# A minibinder for an archaeal shikimate kinase

The starting design is a 65-residue helical minibinder, and the model cannot place it with confidence on its target, a shikimate kinase from Archaea.

Target sequence: MHPSKRWTRRSGGGSVADNIALIGFMGVGKSAVGQELAELLDMRYVDLDEEVERRSGRTVADIIGNDGEDAFRKEEHDALMAMKGVRGHIISCGGGIVLRDDNIRLLRRIAMVVLLTARPEELIKRIETDGGRPLLEGTGDPLARSEQMITERMPRYRRTAHHIVDTSGLDPGQVAARIIDIVGVSP

Starting design: MSEEFKELQKEALELFAKLLKTKDLTEAFEKLKEELEEKVDPSERDPMLEFVAEVAMAYMFFNKQ

Predicted complex (target, then binder):
């Protein structure tokens, strides 16, 4: 098996005790799904943005606002590098993780990447129920961020993911069960 | 959140979809931003633009764009 191969259900003498990474649209519930998935698989849950904040002592907003988005992407990369050799983790990633190719390559090397998606009507409903809280993704020019979301992030999601899961109409436990089935992991 | 804001969200999505029929993404977002300046309070304009982008991305994803 080559390192770039997807997870398989083969029993060729080894456990598939790697990591699972969750990427996806804002509002798809990556945290809730990730925590449920970690519980079901007896794995540890890590939020990569929180890990960056813990390692740097700064919030993501402060890093981006003071040092720029490239500086934050470097901190993301360093946090992912610290995960090399670590197994048994569910890693929830920020929506912009795919904006650097080195982060894409590293993420795919250390984890099976699952993209969580939701239909437009589900995203609209979920944002309305969050009490109108502003999206935390991105600082700086909102027009540029909006264009970047469509022109760069969306096509990169497709390149990064090993599997895509539509979360529409599913609660976090149902999403986690579908992920387990798709990636072929046995507890 | 008010029903008025939810109605503005729907109007913004419809306008953006119409703009994309004849404009590229950059032009459509620029025009949308101009239209929001007349209808949406200043504090809500950037969040509205980002909302439209998120929904548009999901739409394009499920329609294999």
């Amino acid at each position: 098996m080559h390192p770039s191969k997807r997870w398989t259900r083969r029993s060729g003498g080894g456990s598939v005790a790697d990591n699972i990474a969750l990427i996806g649209f804002m509002g798809v519930g990556k945290s809730a799904v990730g925590q449920e998935l970690a519980e079901l698989l007896d794995m540890r849950y890590v939020d990569l943005d929180e890990e960056v904040e813990r390692r740097s002592g700064r919030t993501v907003a402060d890093i981006i606002g003071n040092d720029g988005e490239d500086a934050f992407r470097k901190e993301e990369h360093d946090a992912l590098m610290a995960m090399k050799g670590v197994r048994g983790h569910i890693i929830s990633c920020g929506g912009g993780i795919v904006l650097r190719d080195d982060n894409i390559r590293l993420l795919r090397r250390i984890a099976m990447v699952v993209l969580l998606t939701a239909r437009p009507e589900e995203l609209i409903k979920r944002i309305e129920t969050d009490g109108g809280r502003p999206l935390l993704e991105g600082t700086g020019d909102p027009l540029a961020r909006s264009e970047q979301m469509i022109t760069e992030r969306m096509p990169r999601y497709r390149r990064t993911a090993h599997h895509i899961v539509d979360t529409s109409g599913l609660d976090p436990g149902q999403v986690a069960a579908r992920i387990i089935d798709i990636v072929g992991v046995s507890p | 959140m008010s029903e008025e804001f939810k109605e503005l969200q729907k109007e913004a999505l419809e306008l953006f979809a119409k703009l994309l029929k004849t404009k590229d993404l950059t032009e459509a977002f620029e025009k949308l931003k101009e239209e929001l300046e007349e209808k949406v309070d200043p504090s809500e304009r950037d969040p509205m633009l980002e909302f439209v982008a998120e929904v548009a991305m999901a739409y394009m994803f499920f329609n294999k764009q």

All structures here are computed, and every statement about binding is a prediction from them, not a measurement. Each trial makes replacements in the template, the best design so far, and is compared with it.

## Helix 3 and its neighbors

Trial 1 makes T26K in binder helix 2 and D46Q in helix 3, and predicted recognition of the target is poorer. The pair shifts the charge in the positive direction, but neither design has a reliable placement, so contacts offer no explanation. The starting design remains the template.

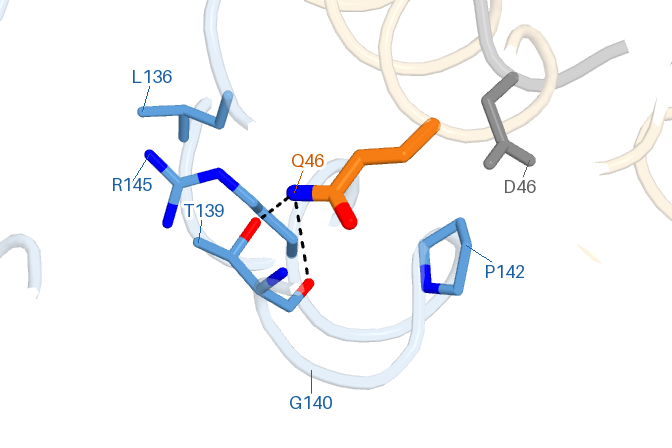
D46Q near target Leu136, Pro142 and Arg145, with the old side chain gray, the new one orange and target residues blue, as in every close-up. The close-ups each come from a single predicted structure, whose polar contacts are dashed; the text counts only contacts that most of the models share.

Trial 2 tests F61W in helix 3, and the computed verdict is beneficial. The binder now has a defined position, with Trp61 among target Phe25, Leu115, Thr117, Met154, Tyr157, Arg158 and Ile164. The broad indole ring probably fills this largely hydrophobic pocket better than a phenyl ring does. The variant becomes the template.

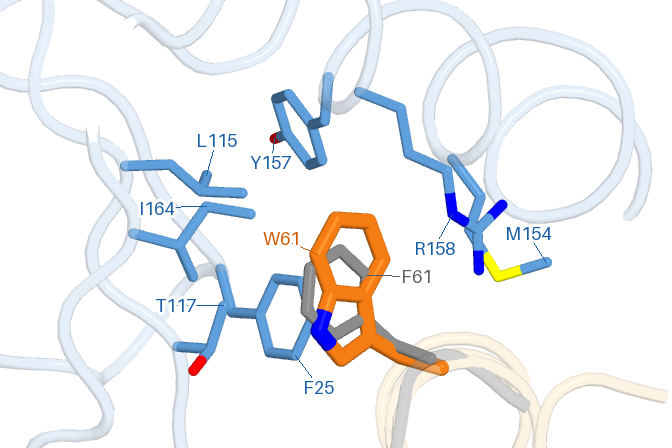
F61W with target Phe25, Leu115, Met154, Tyr157 and Ile164.

Trial 3 combines E54A and M57F, which are predicted to enhance binding. Binder Ala54 still touches target Met26, but gives up the glutamate's hydrogen bond to that backbone and its contact with target Met149. Binder Phe57 keeps the methionine's partners, target Phe25, Met149, Met154 and Tyr157, and adds Ile150 and Arg153. Wider aromatic packing may help, as may removing a charge from nonpolar surroundings. Both replacements are carried forward.

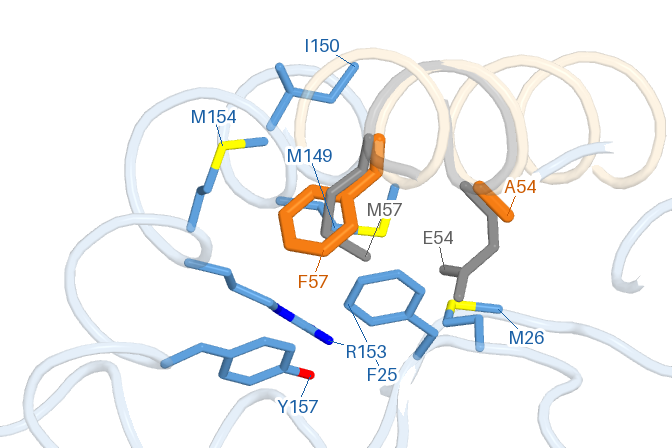
M57F and E54A with target Phe25, Met26, Met149, Ile150 and Tyr157.

Trial 4 pairs A17L in helix 1 with K33R in helix 2, and the model points to a probable gain in affinity. Binder Arg33 preserves the lysine's salt bridge to target Asp141 and also rests against target Leu143. Position 17 makes no lasting target contact in either form, so any contribution from it may be indirect. Both enter the template.

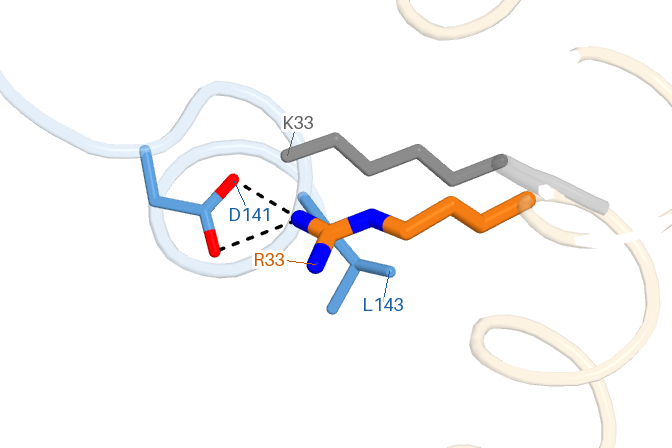
K33R with target Asp141 and Leu143.

## Along helix 3

Introducing D46N and M60Y in trial 5 sharply lowers predicted affinity. In the template, binder Asp46 lies against target Pro142, and binder Met60 against target Ile150 and Met154. The variant cannot be placed reliably, and this trial alone cannot say which replacement is responsible. The template stands.

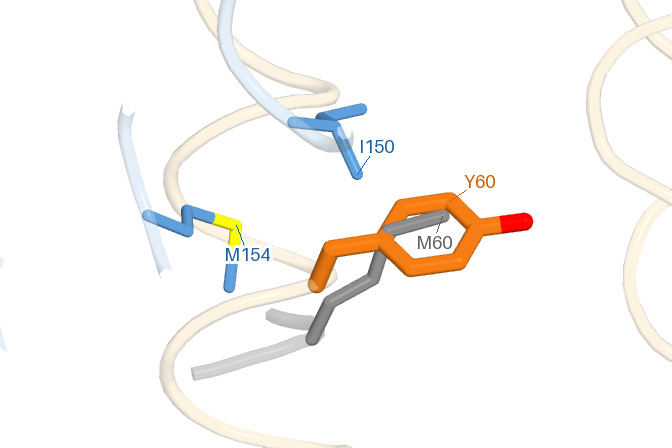
M60Y with target Ile150 and Met154.

In the A58Q variant of trial 6, predicted recognition is much poorer. Binder Ala58 fits against target Phe25 and Pro120. Glutamine hydrogen-bonds to the backbone of target Ala118 and reaches Leu123, but leaves Phe25. Binder Trp61 also loses target Phe25, and binder Phe57 loses target Met149. In this template the longer side chain seems to disturb neighboring packing, and alanine stays.

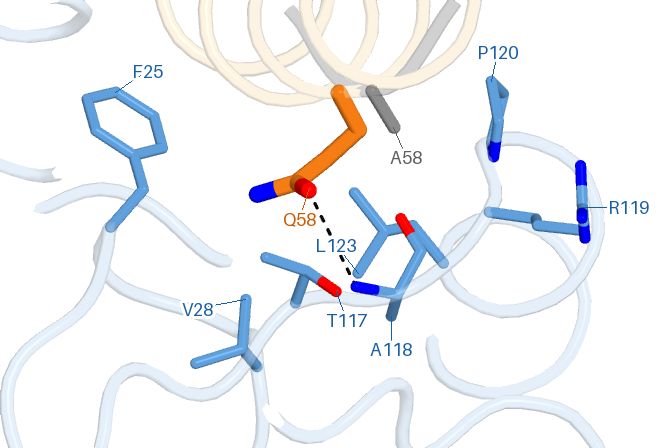
A58Q with target Phe25, Ala118, Pro120 and Leu123.

Trial 7 combines V52A with A58Q, and the computed verdict is inconsequential. Binder Gln58 makes the same contacts as in trial 6, while position 52 has no persistent target contact. Helix 1 gains contacts with target Ile127, Glu128 and Gly131, though helix 3 loses a few. V52A thus appears to offset the cost of glutamine, perhaps by letting the helices settle differently. The template is unchanged.

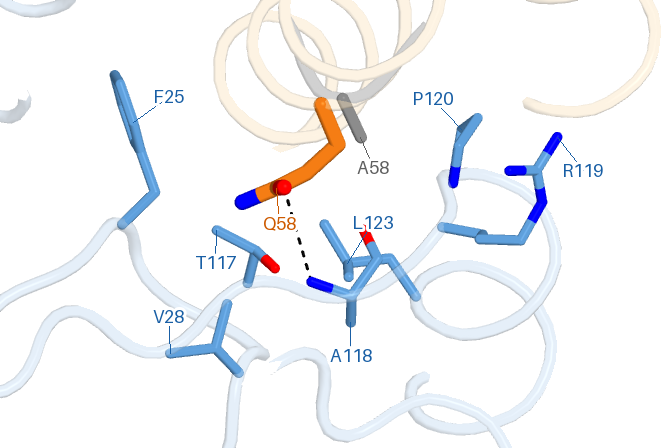
A58Q with target Phe25, Thr117, Ala118 and Pro120.

Trial 8 makes R45A and W61F, which are predicted to reduce binding greatly. Binder position 45 stays clear of the target. Phe61 occupies the tryptophan's pocket and gains a backbone hydrogen bond to target Arg158, but no longer reaches target Phe25 or Tyr157. Together with trial 2, this argues for the larger ring, although R45A may contribute. Neither is kept.

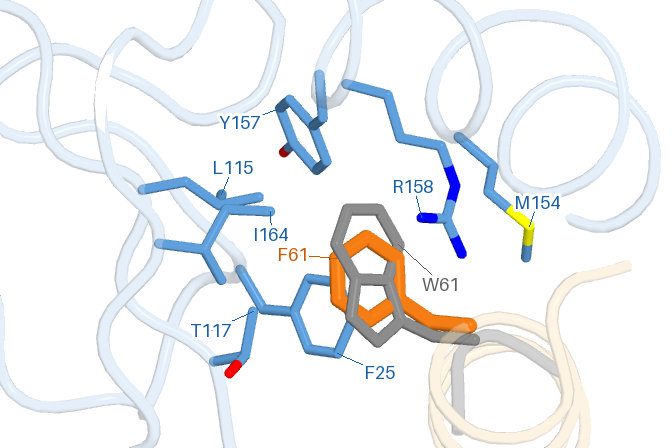
W61F with target Phe25, Leu115, Met154, Tyr157 and Arg158.

Trial 9 brings together E50Q, F62H and N63K, and the model suggests a large loss in affinity. Binder Gln50 lacks the glutamate's salt bridge to target Arg145 and its hydrogen bond to the backbone of target Leu136. Binder His62 trades contacts with target Thr117 and Asp166 for a hydrogen bond to the backbone of target Ala118. Position 63 remains outside the interface. The lost polar contacts are a plausible but unisolated cause, and the template stands.

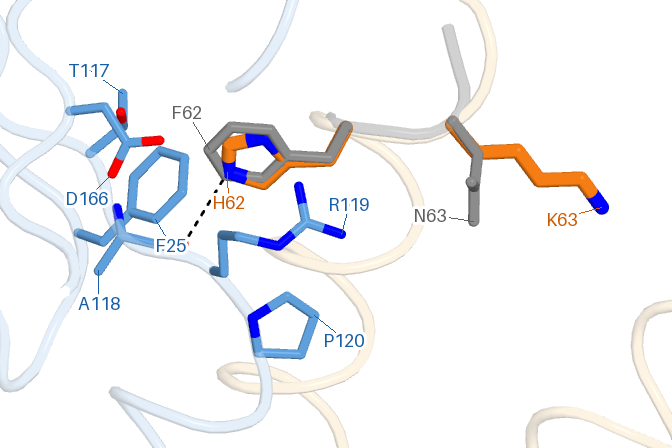
F62H and N63K with target Thr117, Ala118, Arg119 and Asp166.

Introducing V52A, M60Y and F62H in trial 10 raises predicted affinity. Binder Tyr60 keeps target Ile150 but releases Met154, and binder His62 again bonds to the backbone of target Ala118. Ala52 stays off the target, yet helix 1 gains contacts, as in trial 7: binder Gln9, Glu14 and Leu17 meet target Ile127, Ile124 and Pro120, respectively. Helix 2 loses some packing.

All three replacements enter the template, with the credit undivided. Their success suggests that the losses in trials 5 and 9 came from the accompanying replacements or from those particular combinations.

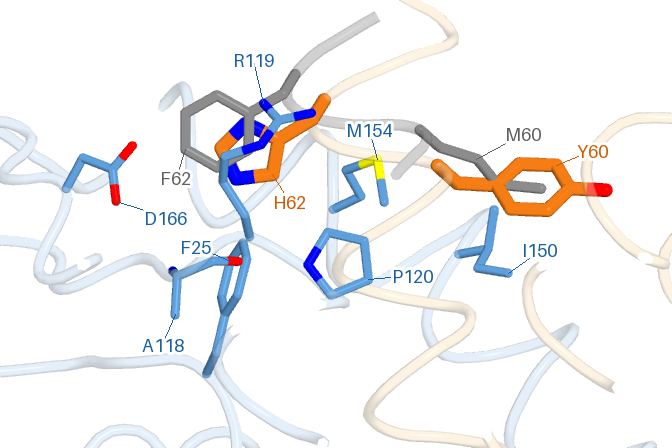
F62H and M60Y with target Ala118, Arg119, Ile150 and Met154.

## The flanks of helix 3

In trial 11, with A53I, A56R and Q65A, predicted recognition is far poorer. The template's Ala53 sits against target Ser146, its Ala56 grazes target Ser146 and Ile150, and its terminal Gln65 only brushes target Arg158. The variant has no dependable placement. Larger side chains at 53 and 56 may crowd the target helix, and the template stands.

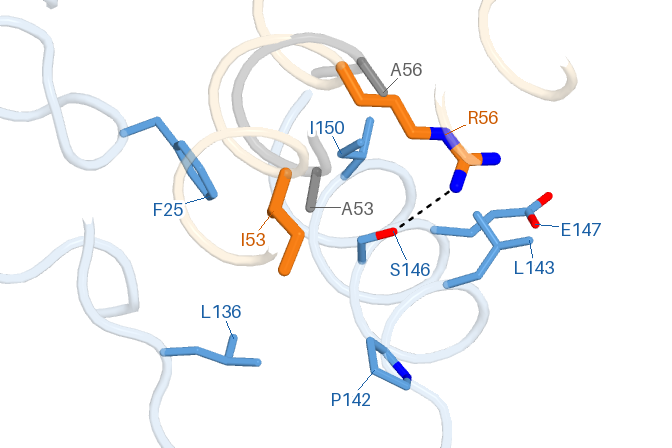
A53I and A56R with target Leu143, Ser146, Glu147 and Ile150.

Trial 12 tests F51L with Y60E, and the computed verdict is little change. Binder Phe51 touches target Leu123, Ile127, Arg133 and Pro134, whereas leucine retains only Ile127. Binder Glu60 touches target Ile150, as tyrosine does. The contacts do not explain why the thinner packing costs so little. Neither replacement is adopted.

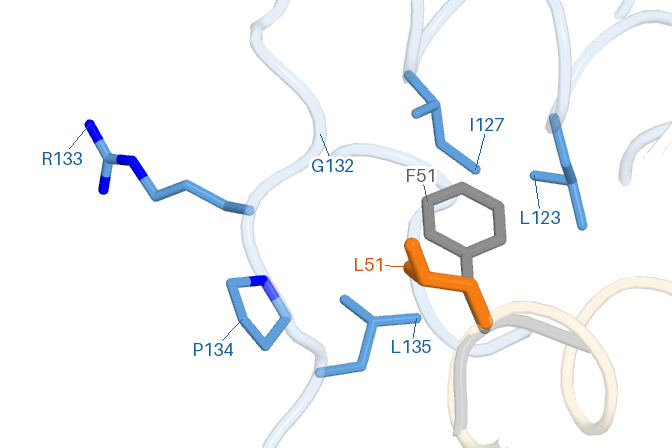
F51L with target Leu123, Ile127, Arg133 and Pro134.

Trial 13 makes E50P, Y59S and Y60L, which are predicted to reduce binding severely. In the template these positions touch target Leu136, Pro120 and Ile150, respectively, while the variant's position is unresolved. Proline may distort helix 3, and serine offers much less packing surface than tyrosine. The set is discarded.

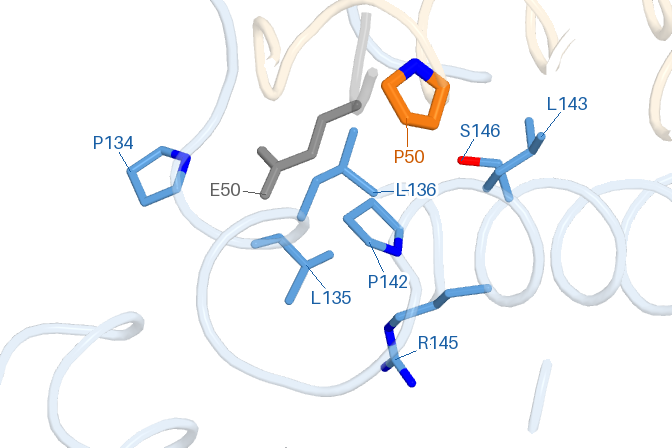
E50P with target Pro134, Leu135, Leu136 and Arg145.

## Helix 1 and the face of helix 3

Trial 14 makes L13F, and the model indicates probably no real difference in affinity. Both side chains lie against target Ile124 and Ile127, so this patch seems to accept either hydrophobic shape. Leucine stays in the template.

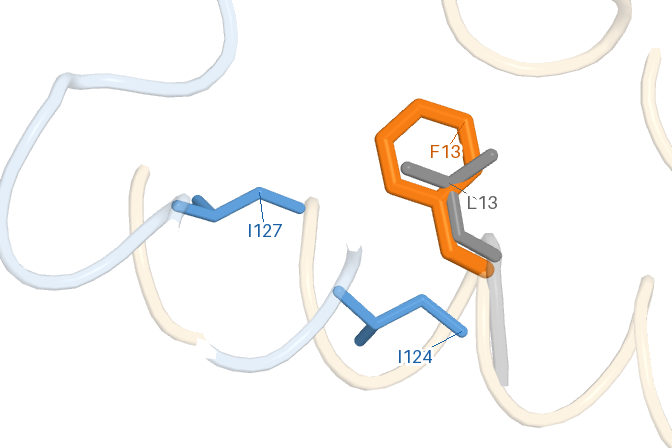
L13F with target Ile124 and Ile127.

Introducing L13D and L17E in trial 15 greatly lowers predicted affinity. The two binder leucines together cover target Pro120, Glu121, Ile124 and Ile127. Neither acidic side chain holds a target contact, and the binder sits differently. Carboxylates probably suit this mostly nonpolar surface poorly, especially beside a target glutamate. The template stands.

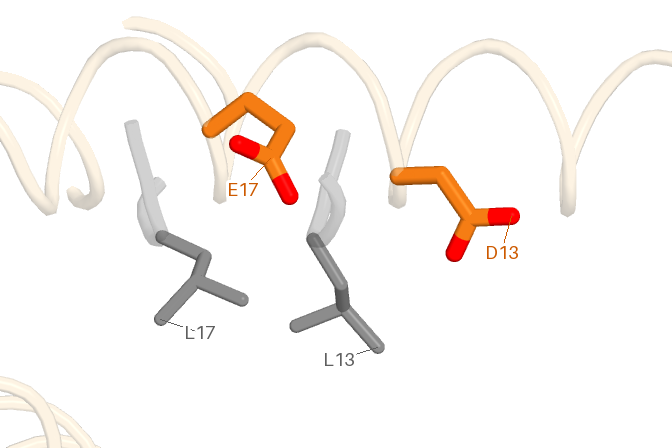
L17E and L13D, with the template superimposed on the variant and no target residue drawn.

In trial 16, with L13F, E50V and Q65R, predicted recognition is much poorer. No reliable placement emerges. Since L13F alone is tolerated, suspicion falls on the other two. Valine is a weaker helix former than binder Glu50, which touches target Leu136, while arginine at 65 could be repelled by target Arg158. None is kept.

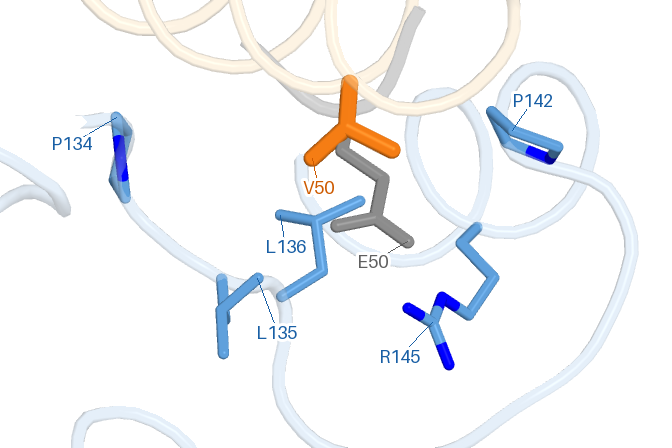
E50V, superimposed on the template complex, with target Pro134, Leu136 and Arg145.

Trial 17 combines A53F, A58D and W61N, and the computed verdict is strongly detrimental. The model cannot settle on a placement. The replacements put bulk where the template meets target Ser146, a charge where it meets target Phe25 and Pro120, and a small polar group in place of the pocket-filling tryptophan. Any could be responsible, and the template stands.

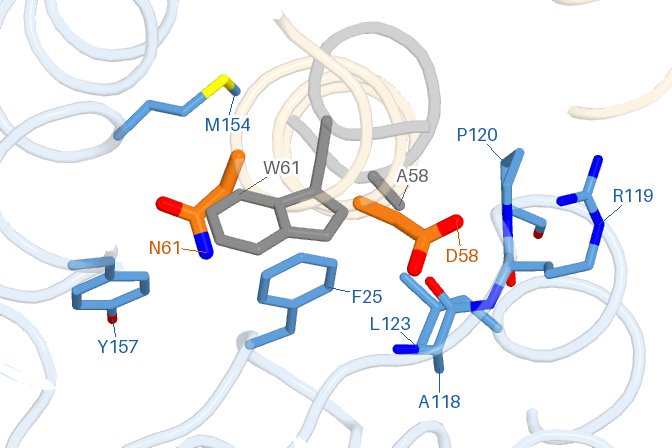
W61N and A58D, superimposed on the template complex, with target Phe25, Pro120, Met154 and Tyr157.

## The whole interface

The best design comes from trial 10 and carries A17L, K33R, V52A, E54A, M57F, M60Y, F61W and F62H. It has a confidently modeled interface and is predicted to bind far better than the starting design.

Final design: MSEEFKELQKEALELFLKLLKTKDLTEAFEKLREELEEKVDPSERDPMLEFAAAVAFAYYWHNKQ

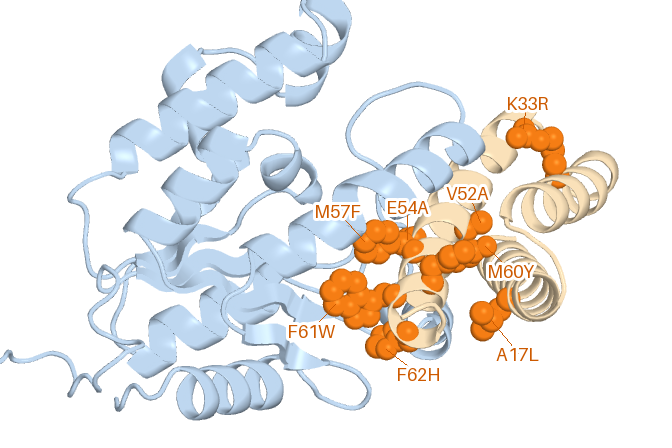
The final complex, with the target pale blue, the binder pale orange and side chains that differ from the start as orange spheres.

The predictions favor an aromatic center on binder helix 3. Trp61, the only gain isolated by a single replacement, fills the pocket around target Phe25, Met154 and Tyr157, with Phe57 beside it. Small residues at binder positions 53, 54 and 58 appear to suit this close approach, and Ala52 may help indirectly. Position 60 is more permissive.

Around that center, the predictions favor hydrophobic side chains at binder positions 13 and 17, facing target Pro120, Ile124 and Ile127. Polar contacts complete the modeled interface: binder Arg33 with target Asp141, binder Lys10 with target Glu128, and binder His62 with the backbone of target Ala118.

They disfavor a smaller side chain at 61, acidic residues at 13 and 17 together, and glutamine at 58 while Val52 remains. Enlarging Ala53 or replacing Asp46 or Glu50 also warrants caution, since every such variant is predicted to bind worse, although none tests the change alone.